A lysine jutting from a helix, met by the nanobody's framework and CDR1 alike, is the landmark of this site on 4a-hydroxytetrahydrobiopterin dehydratase from Bacteroidota. All structures and outcomes here are a model's predictions, not bench measurements.

Target: MYWNKEEEKISKEFTFKNFKEALNFVNQVGELAEAMNHHPDILLHDYKKVTISLTSHDKGHVTDRDHQLASKIDALV

Starting nanobody: QVQLQESGGGLVQPGGSLRLSCAASGDNFDIKLVGWYRQAPGHQRELVAVKTSSGLEVYTESVKGRFTISRDNARKMVYLQMNSLKPEDTAVYYCNAIVRRRGSPGGEVYNYWGQGTQVTVSS

Computed backbone of the complex, before any changes:
Amino acid sequence: MYWNKEEEKISKEFTFKNFKEALNFVNQVGELAEAMNHHPDILLHDYKKVTISLTSHDKGHVTDRDHQLASKIDALV
Amino acid sequence: QVQLQESGGGLVQPGGSLRLSCAASGDNFDIKLVGWYRQAPGHQRELVAVKTSSGLEVYTESVKGRFTISRDNARKMVYLQMNSLKPEDTAVYYCNAIVRRRGSPGGEVYNYWGQGTQVTVSS
């Protein structure tokens, strides 16, 4: 439900019904990332789980752009 | 420069409908994402809906099934159709666009906001 806060990033794991729904979510996150020119790390694993990690690499820490993308990703589910 | 101009706010009864409009103007830009946000007194501005240029629509949970974001590329308009309005929807609504300027190196994007339009849902 909430994004886990770590020293240099925020992250969240999403679980889906099956592989196709997980992959569709990955593609939707990609659409948002491209539109915002702000790209998360995306890990599809365990066939139906997706871990999203956000940080602002140019700053070396989490910024408002990370939180803005995170809120849009939350609205996908 | 890109400018966003909102219209269509007002006072409606619970259960009513409103259609918000946002006119986008400016030259030499590609819109990557359009959206609507809202801010109620004492609250942070929150996402209502966004739509990407490829047609992906995203809605906050409280408005799903009731609100519809759309755009008319030929007229450079963005809309929010709001149905089944509730008192909790009372807020100032802001139009937002994320754009990339043509010819810009590095893929930079810029955020533009409208001035806001008041929506009040009350008996």
């Amino acid at each position: 439900m909430y994004w886990n806060k770590e020293e240099e990033k925020i992250s969240k794991e999403f679980t889906f019904k099956n592989f196709k729904e997980a992959l569709n979510f990955v593609n939707q996150v990609g659409e948002l990332a491209e539109a915002m020119n702000h790209h998360p790390d995306i890990l599809l694993h365990d066939y139906k789980k997706v871990t999203i990690s956000l940080t602002s690499h140019d700053k070396g820490h989490v910024t408002d752009r990370d939180h803005q993308l995170a809120s849009k990703i939350d609205a996908l589910v | 420069q890109v400018q966003l101009q909102e219209s269509g706010g007002g006072l409606v009864q619970p259960g009513g409908s409103l259609r918000l409009s946002c006119a986008a103007s400016g030259d030499n830009f590609d819109i990557k994402l359009v959206g609507w946000y809202r801010q109620a007194p004492g609250h942070q501005r929150e996402l209502v809906a966004v739509k990407t240029s490829s047609g992906l629509e995203v809605y906050t949970e409280s408005v799903k099934g009731r609100f519809t974001i759309s755009r008319d590329n030929a007229r450079k308009m963005v809309y929010l159709q709001m149905n089944s309005l509730k008192p909790e929807d009372t807020a100032v609504y802001y139009c937002n666009a994320i754009v990339r300027r043509r010819g810009s190196p590095g893929g930079e994007v810029y955020n533009y906001w409208g001035q806001g339009t008041q929506v009040t849902v009350s008996s």

Numbering is sequential along each chain, not by an antibody scheme. That lysine, target K72, hydrogen bonds to binder Y37 and lies against binder L33 and L47. CDR2 covers helical target residues Q28, E31, L32, A75 and L76, while CDR3 reaches N37 in a target loop. Every replacement below is in the binder, and each candidate is built on and compared with the current lead, initially the starting nanobody.

The first candidate is L56S/E108S. L56 in CDR2 rests against target Q28, E31 and L32, and E108 in CDR3 grazes target N37. Predicted affinity decreases sharply, and the model cannot place the binder reliably. Losing leucine's nonpolar bulk is the likelier cause, since E108 has so little contact to lose.

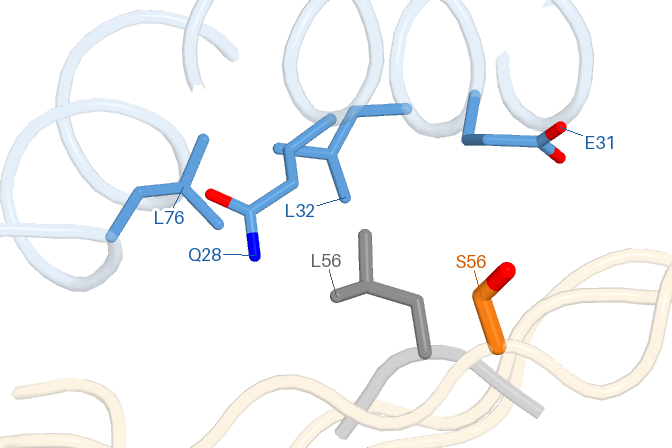
L56S near target Q28, E31, L32 and L76, with the old side chain gray, the new one orange and target residues blue. In every panel, a dashed line is a polar contact in that particular model; the text counts only contacts that most of the models share.

K32Y/L56M changes that same leucine along with CDR1's K32, which touches target A35. The calculation disfavors it. Both new residues keep the old partners, so contacts don't explain the decline. Flexible methionine may fit less snugly than leucine, but the tyrosine could equally be responsible.

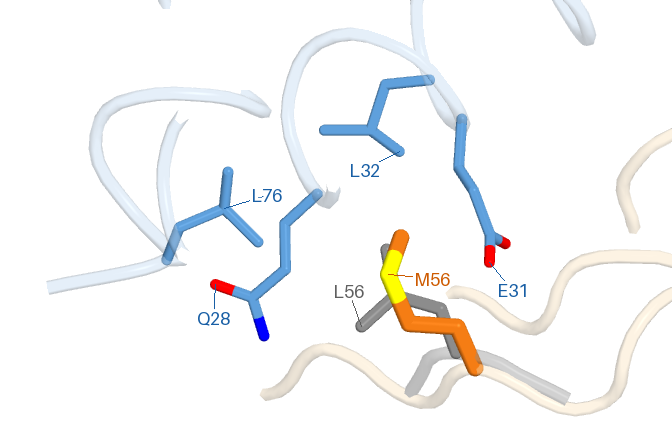
L56M beside target Q28, E31, L32 and L76.

In L33D/S54K, the CDR1 leucine sits against target A35 and K72, and the CDR2 serine hydrogen bonds to target E31. The pair is predicted to weaken binding greatly, leaving no dependable pose. Although both new charges look complementary to nearby target residues, burying aspartate in a leucine's place probably costs more than it returns.

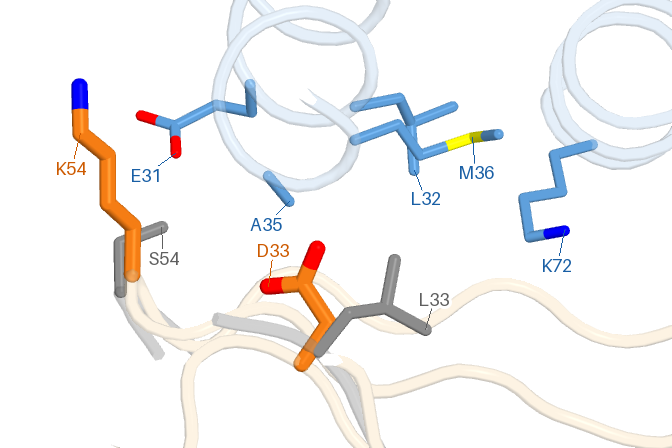
L33D/S54K overlaid on the earlier pose, with target E31, L32, A35, M36 and K72.

G107T/E108S sits in CDR3, where G107 hydrogen bonds through its backbone to target N37 and E108 skims that residue. Predicted affinity is essentially unchanged, so the lead stays. T107 keeps the backbone bond and adds a hydrogen bond to N37, perhaps too exposed to water to matter. Seeing E108S tolerated here also points to L56S as the first candidate's problem.

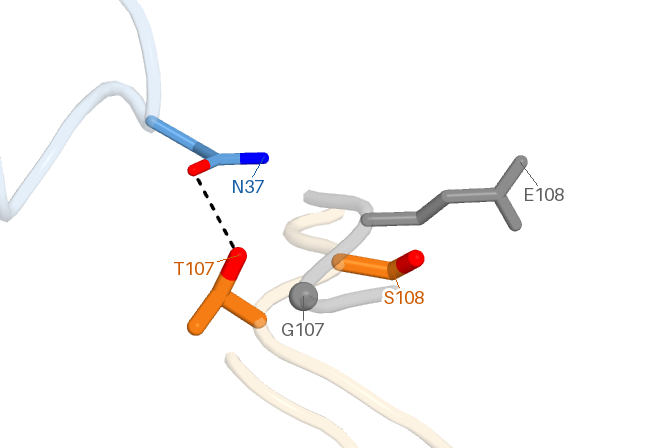
G107T/E108S next to target N37.

L56N/G107R alters the leucine over target Q28, E31 and L32 and the glycine bonded to target N37. This is expected to hurt badly, and no convincing complex emerges. Asparagine is close to leucine in size but polar, suggesting that position 56 needs hydrophobicity, though the arginine may contribute.

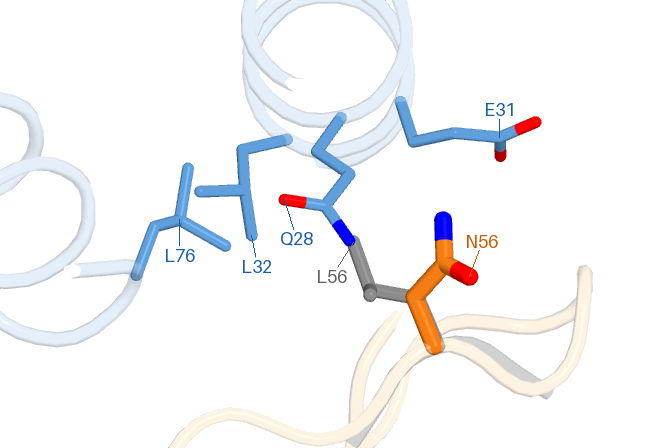
L56N overlaid on the earlier pose, among target Q28, E31, L32 and L76.

Next comes G107N/N111W, pairing that glycine at target N37 with a CDR3 asparagine that has no consistent target contact. Predicted affinity increases, and this becomes the current lead. N107 preserves the backbone bond, while W111 settles against target M36 and Q68. The large ring plausibly covers unused nonpolar surface, although neither replacement is tested alone.

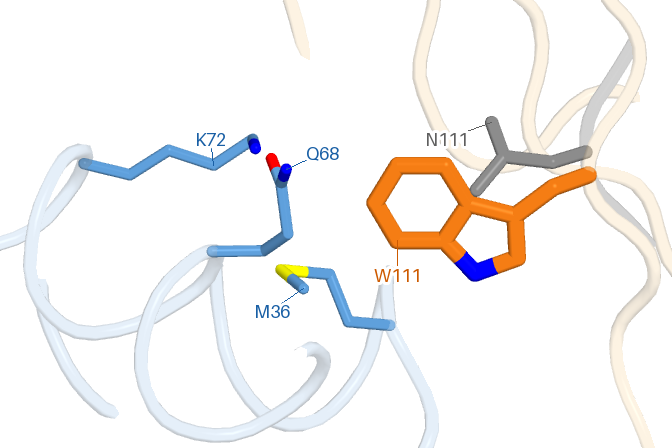
N111W with target M36, Q68 and K72.

T52D/Y59R involves marginal CDR2 contacts: T52 brushes target E31, L32 and A35, and Y59 brushes target A75. The calculation strongly disfavors it and settles on no trustworthy pose. Aspartate could be repelled by E31, and losing the tyrosine could unsettle CDR2.

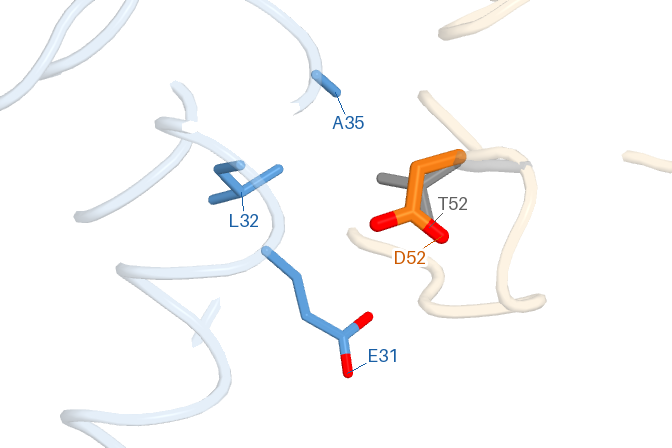
T52D overlaid on the earlier pose, near target E31, L32 and A35.

S54R/V58A replaces the serine bonded to target E31 and a CDR2 valine lying against target A75 and L76. It is predicted to strengthen binding, and both replacements join the lead. R54 lies along E31 without a salt bridge, A58 keeps valine's partners, and binder T52 now presses against E31 and hydrogen bonds to it. A smaller residue at 58 may let CDR2 seat closer, with arginine's charge suiting the acidic neighbor.

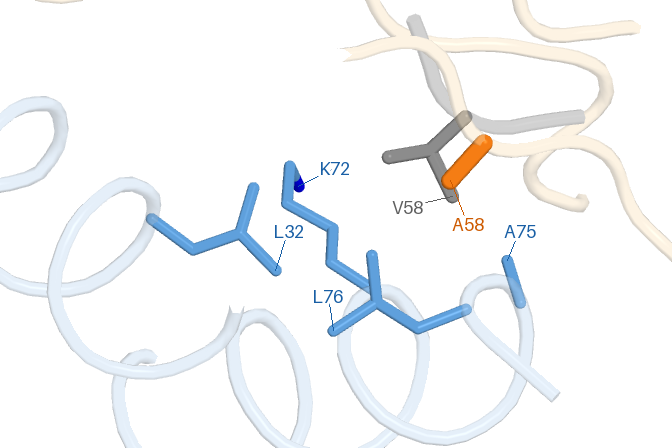
V58A with target L32, K72, A75 and L76.

With R54N/Y59G, the residues changed are the arginine against target E31 and the tyrosine at the edge of target A75. Predicted affinity decreases steeply, and the binder's placement becomes uncertain. Position 54 has already accommodated a small polar serine, so I suspect that glycine at 59 loosens the strand following the CDR2 loop.

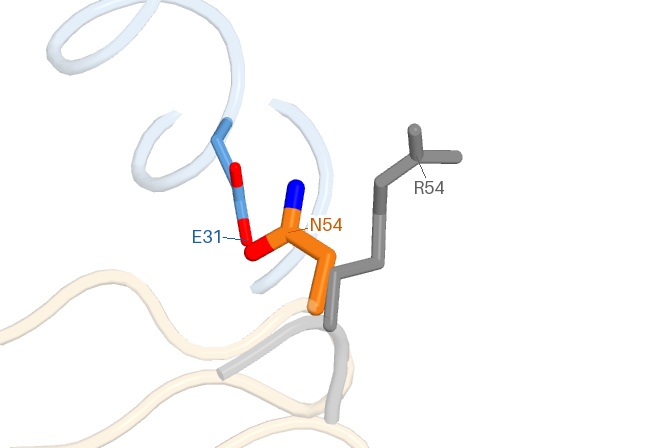
R54N overlaid on the earlier pose, beside target E31.

R101F/E108D concerns CDR3, where R101 makes no lasting target contact and E108 only grazes target N37. The calculation is indifferent, and neither replacement is kept. F101 stays clear of the target and D108 remains peripheral, which probably explains the flat result.

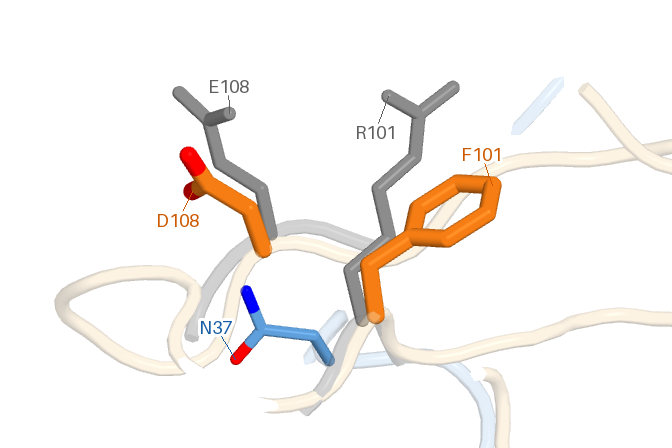
R101F/E108D with target N37.

A58W/E108M takes the alanine against target A75 and L76 together with that same fringe glutamate. It is expected to hurt severely, with no reliable docking. Position 108 has tolerated serine and aspartate, so the simplest reading is that tryptophan cannot fit against the helix.

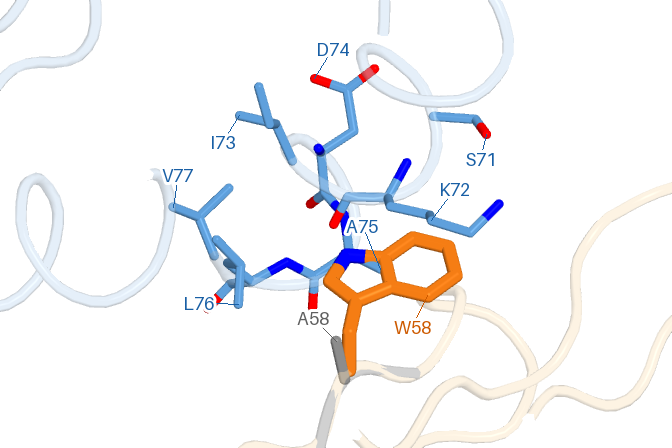
A58W overlaid on the earlier pose, along target S71 through V77.

In E57I/I98D, CDR2's E57 has no regular target partner, and CDR3's I98 lightly touches target A35 and M36. The calculation favors this candidate, making it the current lead. I57 still has no steady contact, but D98 forms a salt bridge with target R65, and binder V109 gains target M36. Meanwhile binder W111 leaves M36 and Q68, and binder Y37 loses a hydrogen bond to Q68. The charge pair seems to outweigh those losses, though I57 could help indirectly.

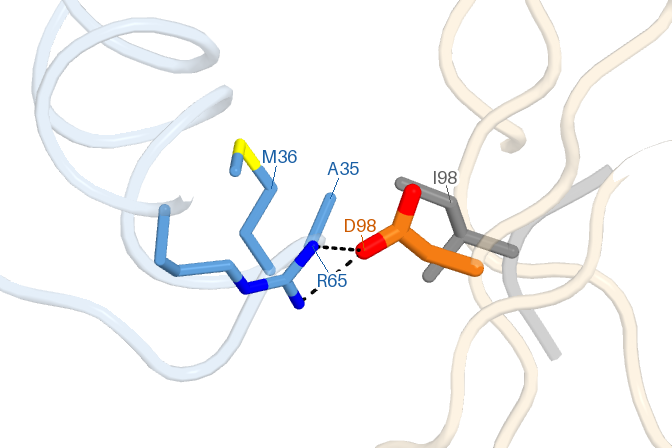
I98D with target A35, M36 and R65.

G55D/D98P changes a CDR2 glycine just within reach of target E31 and the aspartate paired with target R65. Predicted binding weakens greatly. P98 and W111 touch target M36, but the salt bridge is gone, as are the contacts of binder A58, K64 and V109 with target L76, V77 and M36, respectively. That supports a role for D98, although proline may also distort CDR3, and D55 puts an acid near E31.

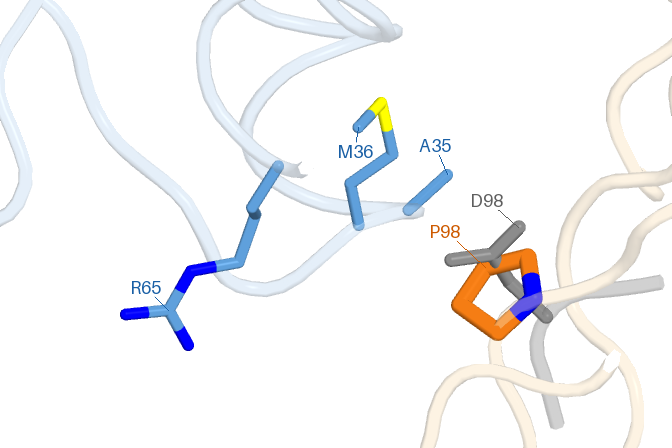
D98P with target A35, M36 and R65.

G55L/Y59F revisits the glycine near target E31 and the tyrosine near target A75. This is expected to hurt. L55 and L56 gain backbone hydrogen bonds to E31 and F59 stays marginal, but A58 loses target L76. CDR2 may be shifting at the expense of its nonpolar fit.

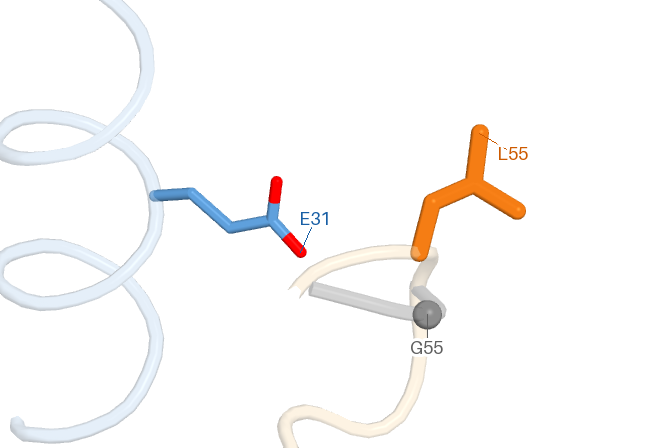
G55L beside target E31.

For L56D/V109I, the leucine by now covers target L76 as well as Q28, E31 and L32, and the CDR3 valine touches target M36 and N37. Predicted affinity decreases heavily. I109 keeps valine's partners, whereas D56 sits close to the like charge of E31, and binder T52 loses its hold on that glutamate. Binder R54 gains a salt bridge to E31 and L33 reaches M36, but these apparently cannot offset an acid in leucine's place.

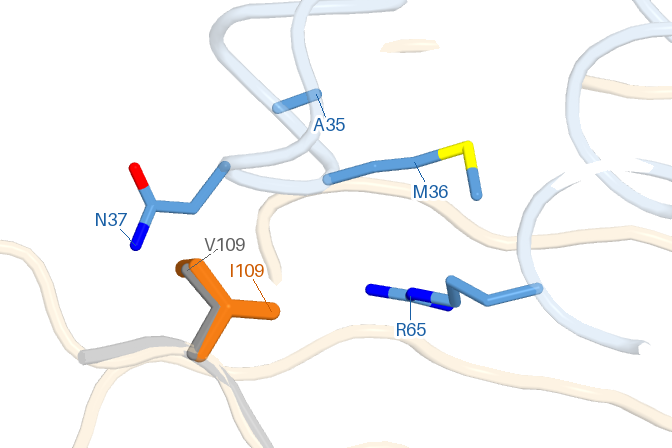
V109I with target A35, M36, N37 and R65.

K32I/A58Y replaces the lysine on target A35 and the alanine on target A75 and L76. The calculation disfavors it by a wide margin and finds no credible pose. As with tryptophan, an aromatic ring at 58 probably crowds the helix, though K32I may share the blame.

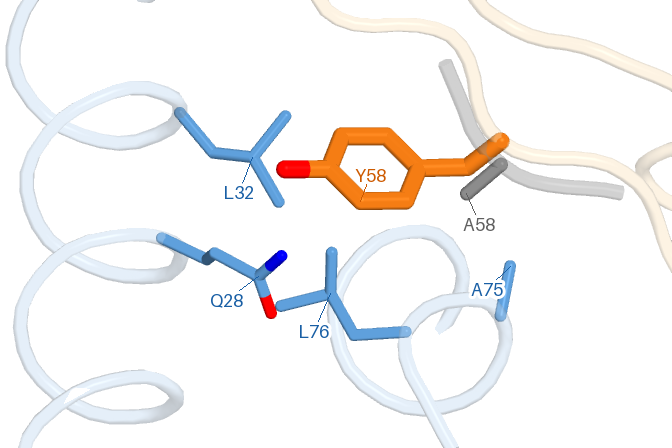
A58Y with target Q28, L32, A75 and L76.

The best design overall carries S54R/E57I/V58A/I98D/G107N/N111W. Its modelled interface is confident, and its predicted affinity is far higher than the starting nanobody's.

Final nanobody: QVQLQESGGGLVQPGGSLRLSCAASGDNFDIKLVGWYRQAPGHQRELVAVKTSRGLIAYTESVKGRFTISRDNARKMVYLQMNSLKPEDTAVYYCNADVRRRGSPGNEVYWYWGQGTQVTVSS

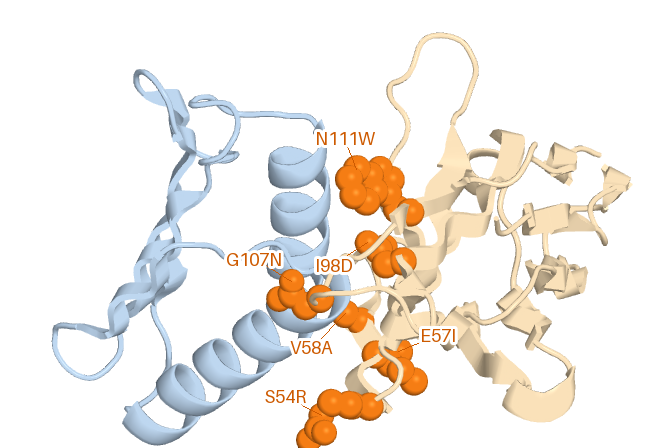
The final complex, with the target pale blue, the binder pale orange and side chains that differ from the start as orange spheres.

Bearing in mind that replacements came in pairs, the predictions favor a close nonpolar fit bordered by matched charges. In CDR2, that means leucine at 56 over target Q28, E31, L32 and L76, small alanine at 58 against A75 and L76, and T52 and R54 attending to E31. In CDR3, they favor an acid at 98 for target R65, which W111 also ends up touching, valine at 109 against M36 and N37, and a backbone bond from 107 to N37. Binder L33, Y37, L47 and V50 surround target K72, with binder K32 on A35 and K64 bonded to the backbone of V77, though the framework contacts are never varied.

The calculation disfavors candidates with polar residues at 33 or 56, aromatics at 58, or acids near target E31. G55 and Y59 look safest left alone despite their slight contacts, while 101 and 108 appear to offer little either way.